Substitutions in a minibinder against a nuclear transport factor 2 family protein

The target is a nuclear transport factor 2 family protein from Thermoleophilia.

Target sequence: MAGKSDVLRERYQQFSQGDLEGALSNWSDDFTWEGGDSEDMPGGGTHEGKDKAVQVLQQAVGAWDEFKLFADEFFEDGDTVVVLGHTEVKKGDQTAKLPVVHVWRFRGDEEVCRLQILTDTLQGARILGRA

Starting binder sequence: SEEEEEEEEEEPLKVFKELLKKYGAKTFADVLKAVIEFIDYLKKYLKENHGFFGGPLNEIKKTLEEELEKEEKQ

A model of the two together, with the target as the first chain:
Amino acid sequence: MAGKSDVLRERYQQFSQGDLEGALSNWSDDFTWEGGDSEDMPGGGTHEGKDKAVQVLQQAVGAWDEFKLFADEFFEDGDTVVVLGHTEVKKGDQTAKLPVVHVWRFRGDEEVCRLQILTDTLQGARILGRA
Amino acid sequence: SEEEEEEEEEEPLKVFKELLKKYGAKTFADVLKAVIEFIDYLKKYLKENHGFFGGPLNEIKKTLEEELEKEEKQ
């Protein structure tokens, strides 16, 4: 019985298909994005409110010529779902596979109010010419 | 097989995979332990290679430690 995980699986599938409206449809108005590194990096820093979180998501994805996110395994307990995965990114001639951990916090059975993100921001920054 | 993976993998991805193997990555608690240790690795990796500040990683680690404490009290 992986109800919250199944909600997330559908959102990740919508994201992979380019359906951002669907992918973000269960984010709360007060949703908080925690990117795990400095605000100077794509996807970095802490951003409160759905509008800011959407902007930072667009920056993170838009920094790359290609960005693919793979949500490989889901671990659910209570209001928390931990997703293990990776991204495949491309900028010019350079490509990389970056580890990703997403920690989602649910409010009820459908709505998410928080995302905490871990990834290899140093490799990303180097490829993007920011380090 | 392993040569192909190692040639394309950066050190953090390899470390993450090793941590998942170390803890088994089968239960919520196992995954939390692996990710908590991975955060410690990332903080050192970022500091040693670029001087990045790891403040947001500390907050994520605290969240995961609190979740793990709940699991182990059960």
């Amino acid at each position: 019985m992986a109800g919250k995980s199944d909600v997330l699986r559908e959102r990740y599938q919508q994201f992979s298909q380019g359906d951002l409206e669907g992918a973000l449809s269960n984010w709360s108005d007060d949703f908080t994005w925690e990117g795990g590194d400095s605000e100077d990096m794509p996807g970095g820093g802490t951003h409160e409110g759905k509008d800011k979180a959407v902007q930072v998501l667009q920056q993170a994805v838009g920094a790359w010529d290609e960005f693919k996110l793979f949500a490989d395994e889901f671990f659910e307990d209570g209001d928390t779902v931990v997703v293990l995965g990776h991204t495949e990114v491309k900028k010019g001639d350079q490509t990389a596979k970056l580890p990703v951990v997403h920690v989602w916090r649910f409010r009820g059975d459908e709505e998410v109010c928080r995302l905490q993100i871990l990834t290899d921001t140093l490799q990303g920054a180097r490829i993007l010419g920011r380090a | 097989s392993e040569e192909e993976e190692e040639e394309e993998e950066e050190e953090p991805l390899k470390v993450f995979k090793e941590l998942l193997k170390k803890y088994g990555a089968k239960t919520f608690a196992d995954v939390l332990k692996a990710v908590i240790e991975f955060i410690d690795y990332l903080k050192k990796y970022l500091k040693e290679n670029h001087g990045f500040f790891g403040g947001p990683l500390n907050e994520i680690k605290k969240t995961l430690e609190e979740e793990l404490e709940k699991e182990e009290k059960q």

All structures and binding effects here are computed rather than measured.

The predicted effect of binder substitution p.Pro12Ala, judged against the starting design, is a reduction in binding. Pro12 in helix 1 rests against target Asp120. Alanine keeps that contact and adds target Pro99, but binder Glu10 loses target Gln123 and binder Phe16 loses Pro99. Proline's rigidity may help position this stretch, and it stays.

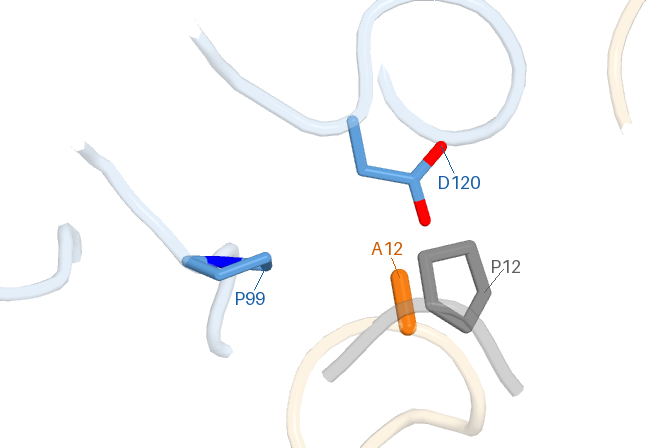
Binder p.Pro12Ala beside target Pro99 and Asp120, with the old side chain gray, the new one orange and target residues blue. Here and below, any dashes link polar atoms that lie close in one sampled model; the text goes by what most predictions agree on, which may be fewer bonds.

Placed in the starting design, p.Phe28Ile shifts predicted binding unfavorably. In helix 2, Phe28 covers target Phe75, Glu76, Asp77, Thr80 and Val82. Isoleucine reaches only Phe75 and Asp77, which suggests that this patch of sheet needs the breadth of a ring.

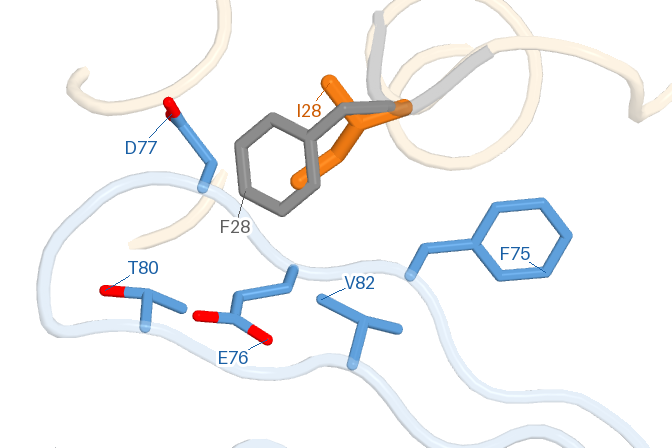
Binder p.Phe28Ile with target Phe75, Glu76, Asp77, Thr80 and Val82.

If the binder acquires p.Leu32Lys, the complex is expected to be far less stable. Leu32 in helix 2 only grazes target Val82, yet the lysine variant cannot be placed reliably. The contacts do not explain this, though burying a charge could disturb the binder's own packing.

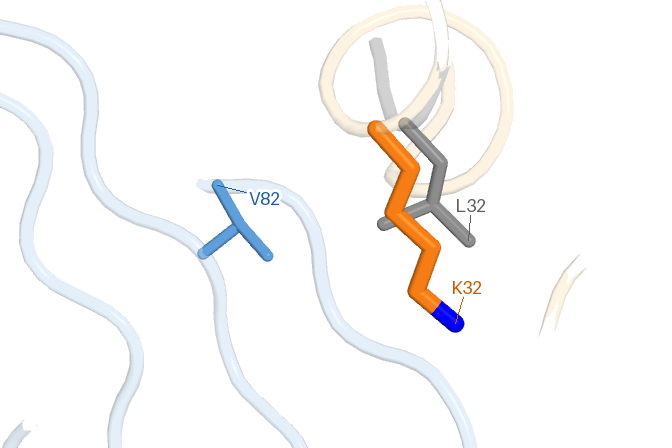
Binder p.Leu32Lys, overlaid on the earlier design's pose, near target Val82.

For p.Pro56Tyr, the prediction is improved binding. Pro56, early in helix 3, lies against target Gly36 and Asp37. Tyrosine contacts target Glu34, Gly36 and Ile117 and hydrogen bonds to the backbones of Glu34 and Ile117, so its reach and polar tip probably both help. Elsewhere, binder Tyr45 gains a hydrogen bond to target Asp120, the binder's Asn49 backbone bonds to target Arg126, and binder Phe52 meets target Asp37. This becomes the working design.

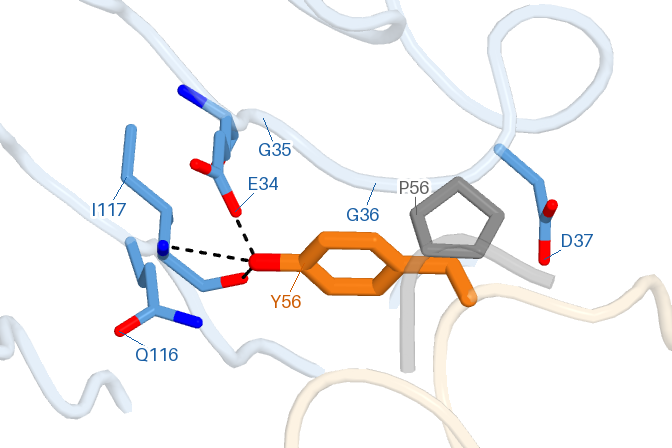
Binder p.Pro56Tyr with target Glu34, Gly36, Asp37 and Ile117.

With p.Val35Leu, modelled affinity falls far below that of the working design. Val35 in helix 2 sits against target Val101, while the leucine variant has no dependable binding pose. There may be too little room for a longer side chain.

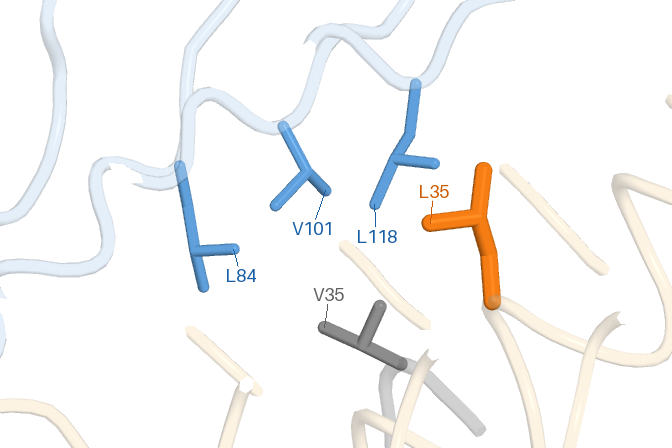
Binder p.Val35Leu with target Leu84, Val101 and Leu118.

Checked computationally with Tyr56 now in place, p.Phe28Ile looks like a major downgrade. Phenylalanine here spans target Phe75, Asp77, Thr80 and Val82, and with isoleucine the binder's placement becomes uncertain. Tyr56 apparently cannot compensate for the missing ring.

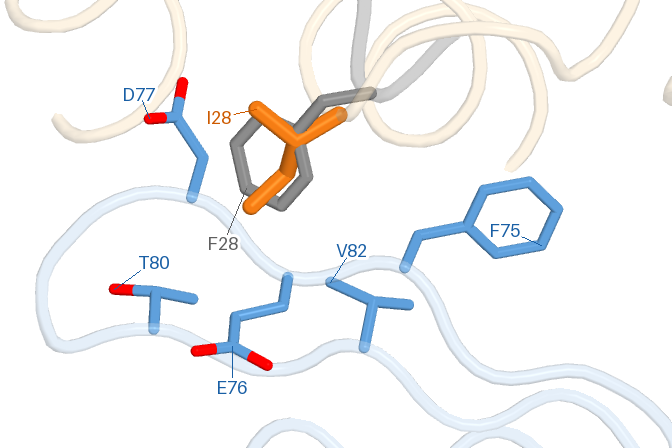
Binder p.Phe28Ile beside target Phe75, Asp77, Thr80 and Val82.

The computed effect of p.Tyr45Gln/p.Thr63Glu, judged against the working design, is weaker binding. Tyr45 in helix 2 hydrogen bonds to target Asp120 and leans on target Leu122, whereas glutamine only brushes Leu122. In helix 3, Glu63 keeps threonine's hydrogen bond to target Gln116 and adds salt bridges to target Arg105 and Arg114. Binder Phe38, Leu46 and Asn49 lose contacts with target Leu118, Leu122 and Arg126, respectively. The losses seem to outweigh the new charge pairs, though this design cannot separate the substitutions. Neither is kept.

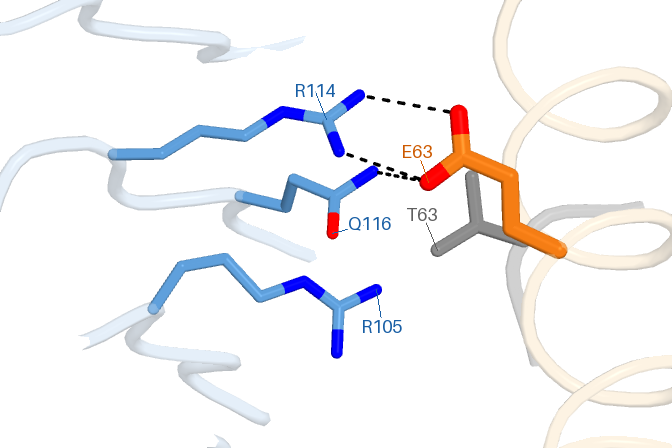
Binder p.Thr63Glu with target Arg105, Arg114 and Gln116.

Introduced into the working design, p.Ile60Leu shifts predicted binding favorably. Ile60 in helix 3 touches target Gln116, and leucine reaches target Leu118 as well. Moving the branch point outward probably fits the same hydrophobic bulk better against the strand. Leu60 is carried forward.

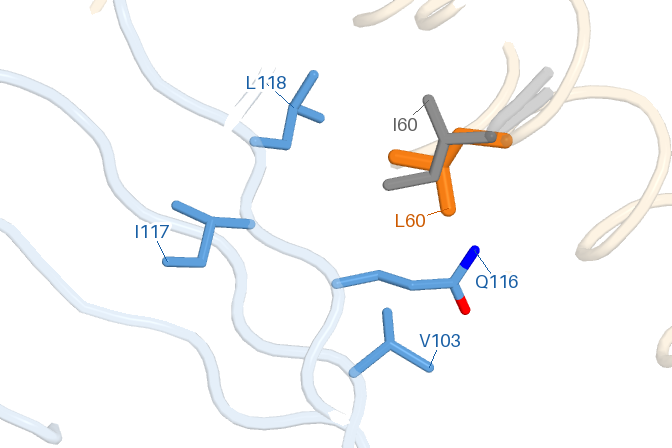
Binder p.Ile60Leu with target Val103, Gln116, Ile117 and Leu118.

Assuming the binder acquires p.Gly54Val, the complex is predicted to be much less stable. Gly54, in the loop before helix 3, hydrogen bonds through its backbone to target Asp37. The valine variant finds no convincing pose, perhaps because a branched residue cannot follow the turn that glycine allows.

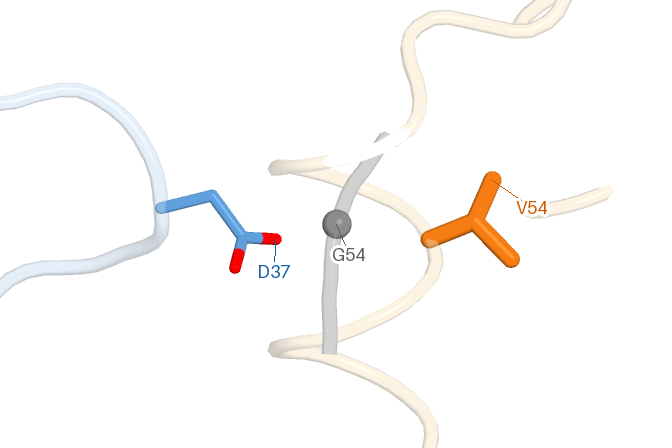
Binder p.Gly54Val, overlaid on the earlier design's pose, near target Asp37.

For p.Phe38His/p.Leu46Ile, the computed call is greatly weakened binding. In helix 2, Phe38 contacts target Pro99 and Leu118, and binder Leu46 contacts target Leu122. The variant cannot be positioned with confidence. A more polar ring or altered branching could spoil this hydrophobic packing, but neither can be singled out.

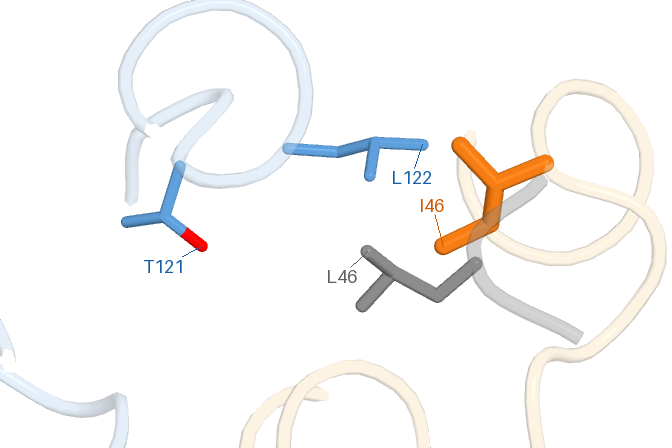
Binder p.Leu46Ile with target Thr121 and Leu122.

With p.Phe53His, predicted affinity falls. Phe53 in the binder's loop only skims target Asp37, and histidine makes no lasting target contact. Binder His50 picks up target Leu122 and Ala131, while binder Tyr45 loses its hydrogen bond to target Asp120. The phenylalanine may therefore act indirectly, by shaping the loop.

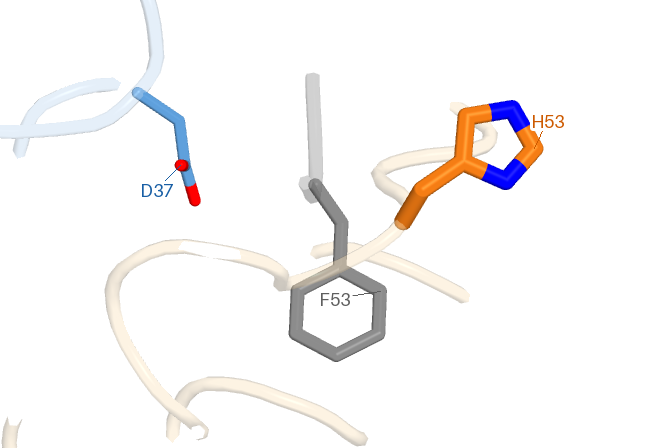
Binder p.Phe53His near target Asp37.

Checked in silico, p.Gly55His looks like a severe downgrade. Gly55 opens helix 3 with a backbone hydrogen bond to target Asp37, whereas histidine holds no consistent contact. A bulky side chain plausibly keeps the backbone from approaching the aspartate.

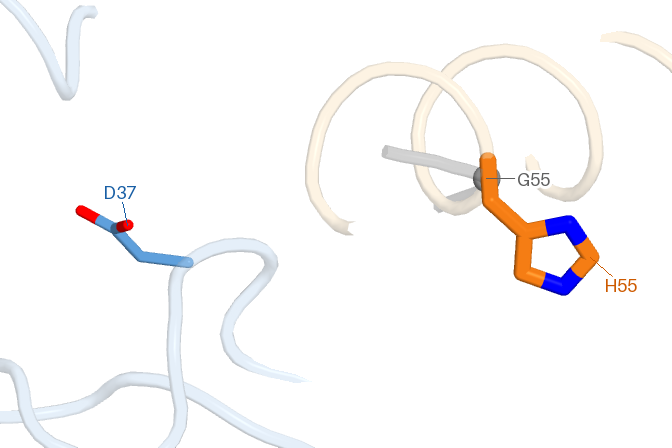
Binder p.Gly55His near target Asp37.

The predicted effect of p.Thr63Glu/p.Glu71Gln, judged against the working design, is an improvement. Thr63 now makes only glancing contact with target Arg105 and Gln116, while glutamate forms salt bridges with target Arg105 and Arg114 and hydrogen bonds to Gln116. Farther along helix 3, Gln71 replaces a like-charge approach to target Asp77 with a hydrogen bond. Both make electrostatic sense, though their shares are unknown, and both join the working design.

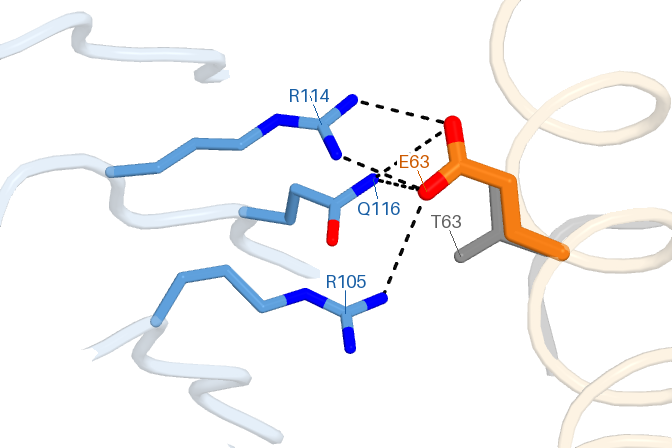
Binder p.Thr63Glu beside target Arg105, Arg114 and Gln116.

Placed in this working design, p.Pro12Ala/p.Val35Thr shifts modelled binding sharply for the worse. Ala12 still touches target Pro99 and Asp120, and binder Thr35 still touches target Val101. However, backbone hydrogen bonds vanish from binder Asn49 to target Arg126 and from binder Gly54 and Gly55 to target Asp37. Lost rigidity or a hydroxyl in a nonpolar site might alter how the binder sits, but the local contacts do not settle it.

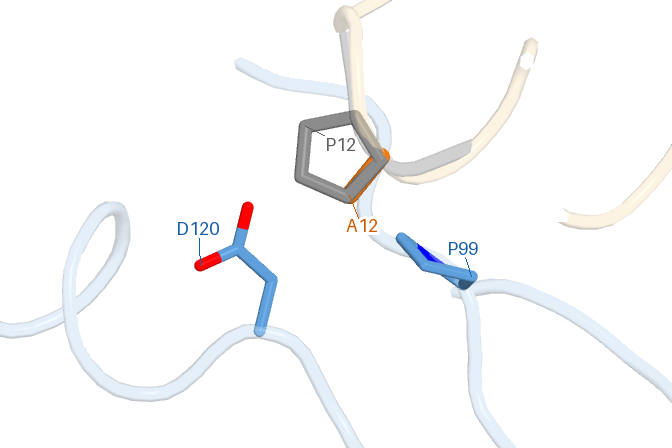
Binder p.Pro12Ala with target Pro99 and Asp120.

Should the binder acquire p.Leu13Glu/p.Gln71Lys, the complex is expected to be about as stable as before. Glu13 in helix 1 retains leucine's contacts with target Lys97 and Pro99 and adds a salt bridge to Lys97. Binder Lys71 trades the hydrogen bond to target Asp77 for a salt bridge. Possibly offsetting these, binder Lys17 nears the like-charged Lys97, and binder Pro12 and Phe16 lose Pro99. The working design is unchanged.

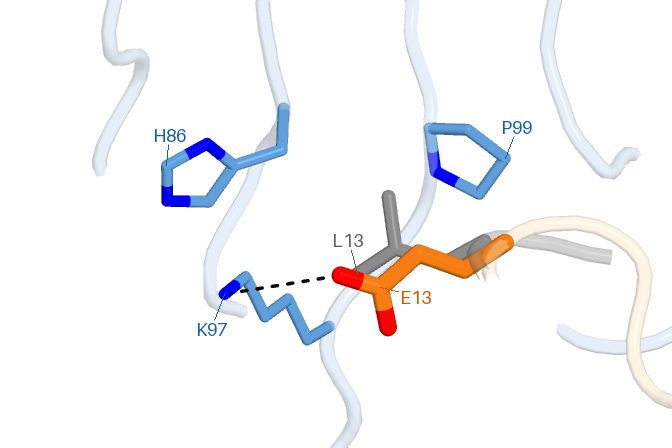
Binder p.Leu13Glu with target His86, Lys97 and Pro99.

For p.Asn49Phe, the prediction is weakened binding. Asn49, ending helix 2, touches target Leu122 and bonds through its backbone to target Arg126. Phenylalanine keeps Leu122 and adds target Ala131, but the Arg126 bond goes, as do those from binder Gly54 and Gly55 to target Asp37. The added bulk may displace the neighboring loop.

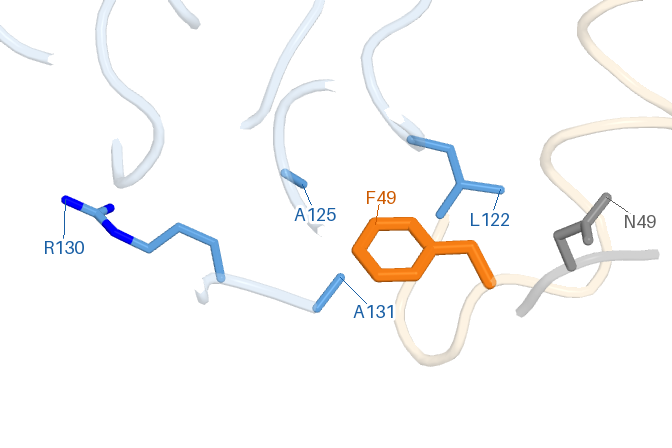
Binder p.Asn49Phe, with the old binder overlaid on the new pose, near target Leu122, Ala125, Arg130 and Ala131.

With p.Tyr45Gln alone, computed affinity falls. Glutamine gives up tyrosine's packing and hydrogen bond with target Asp120 and scarcely reaches target Leu122. Binder Val31, Phe38 and Leu46 also lose contacts, so the ring seems to help seat helix 2. This suggests that Gln45 was the liability in its earlier pairing with Glu63.

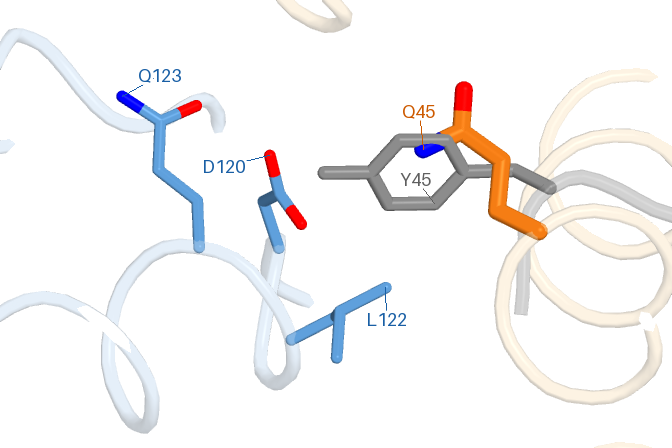
Binder p.Tyr45Gln with target Asp120, Leu122 and Gln123.

Evaluated computationally, p.Leu32Lys/p.Glu67Ser looks like a large downgrade. Leu32 lightly touches target Val82, and binder Glu67 in helix 3 sits near the like-charged target Asp77. Serine should ease that repulsion, but the variant yields no trustworthy pose. Lys32 is the likelier cause, given its earlier result alone, and the effect of Ser67 remains unknown.

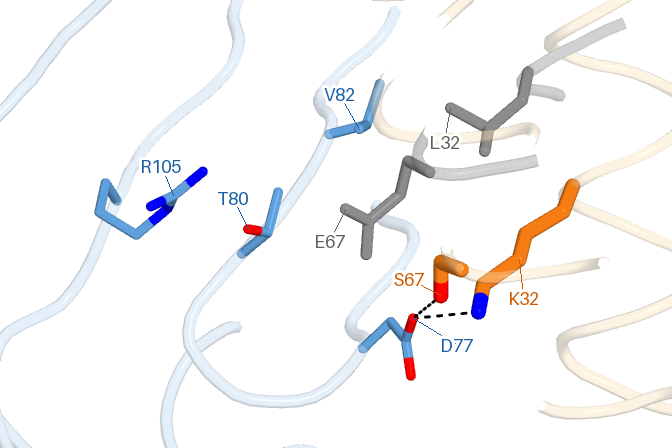
Binder p.Leu32Lys/p.Glu67Ser with target Asp77, Thr80, Val82 and Arg105.

The best design overall carries p.Pro56Tyr/p.Ile60Leu/p.Thr63Glu/p.Glu71Gln. It is predicted to bind far better than the starting design, with a confidently modelled interface.

Final binder sequence: SEEEEEEEEEEPLKVFKELLKKYGAKTFADVLKAVIEFIDYLKKYLKENHGFFGGYLNELKKELEEELEKQEKQ

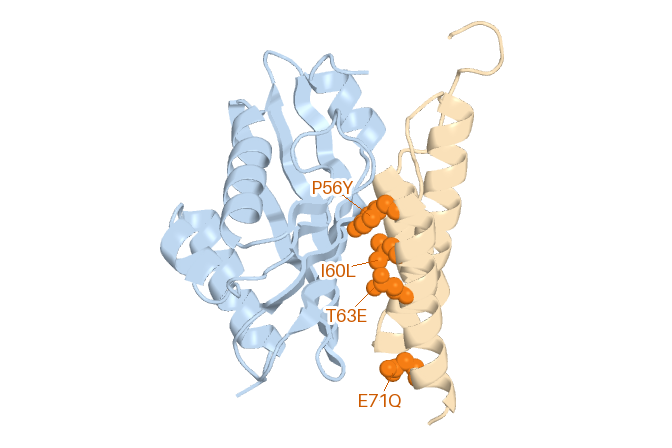
The whole final complex, with the target pale blue, the binder pale orange and side chains that differ from the start as orange spheres.

The predictions favor a closely fitted, largely nonpolar face against this target's sheet. That means a broad ring at binder position 28 over target Phe75 and Val82, a compact valine at 35 against target Val101, and leucine at 60 reaching target Leu118. They also favor proline at binder position 12 and tyrosines that both pack and hydrogen bond, at 45 for target Asp120 and at 56 for the backbones of target Glu34 and Ile117. Along helix 3, the favored combination is glutamate at 63 facing target Arg105 and Arg114 with neutral glutamine at 71 beside target Asp77.

Near target Asp37, the predictions favor keeping binder Gly54 and Gly55, along with the neighboring Asn49 and Phe53. They argue against bulk at those glycines, isoleucine at binder position 28, leucine at 35 and lysine at 32, even though that last position hardly meets the target. Extra salt bridges bring no predicted gain in the designs that also lose packing elsewhere.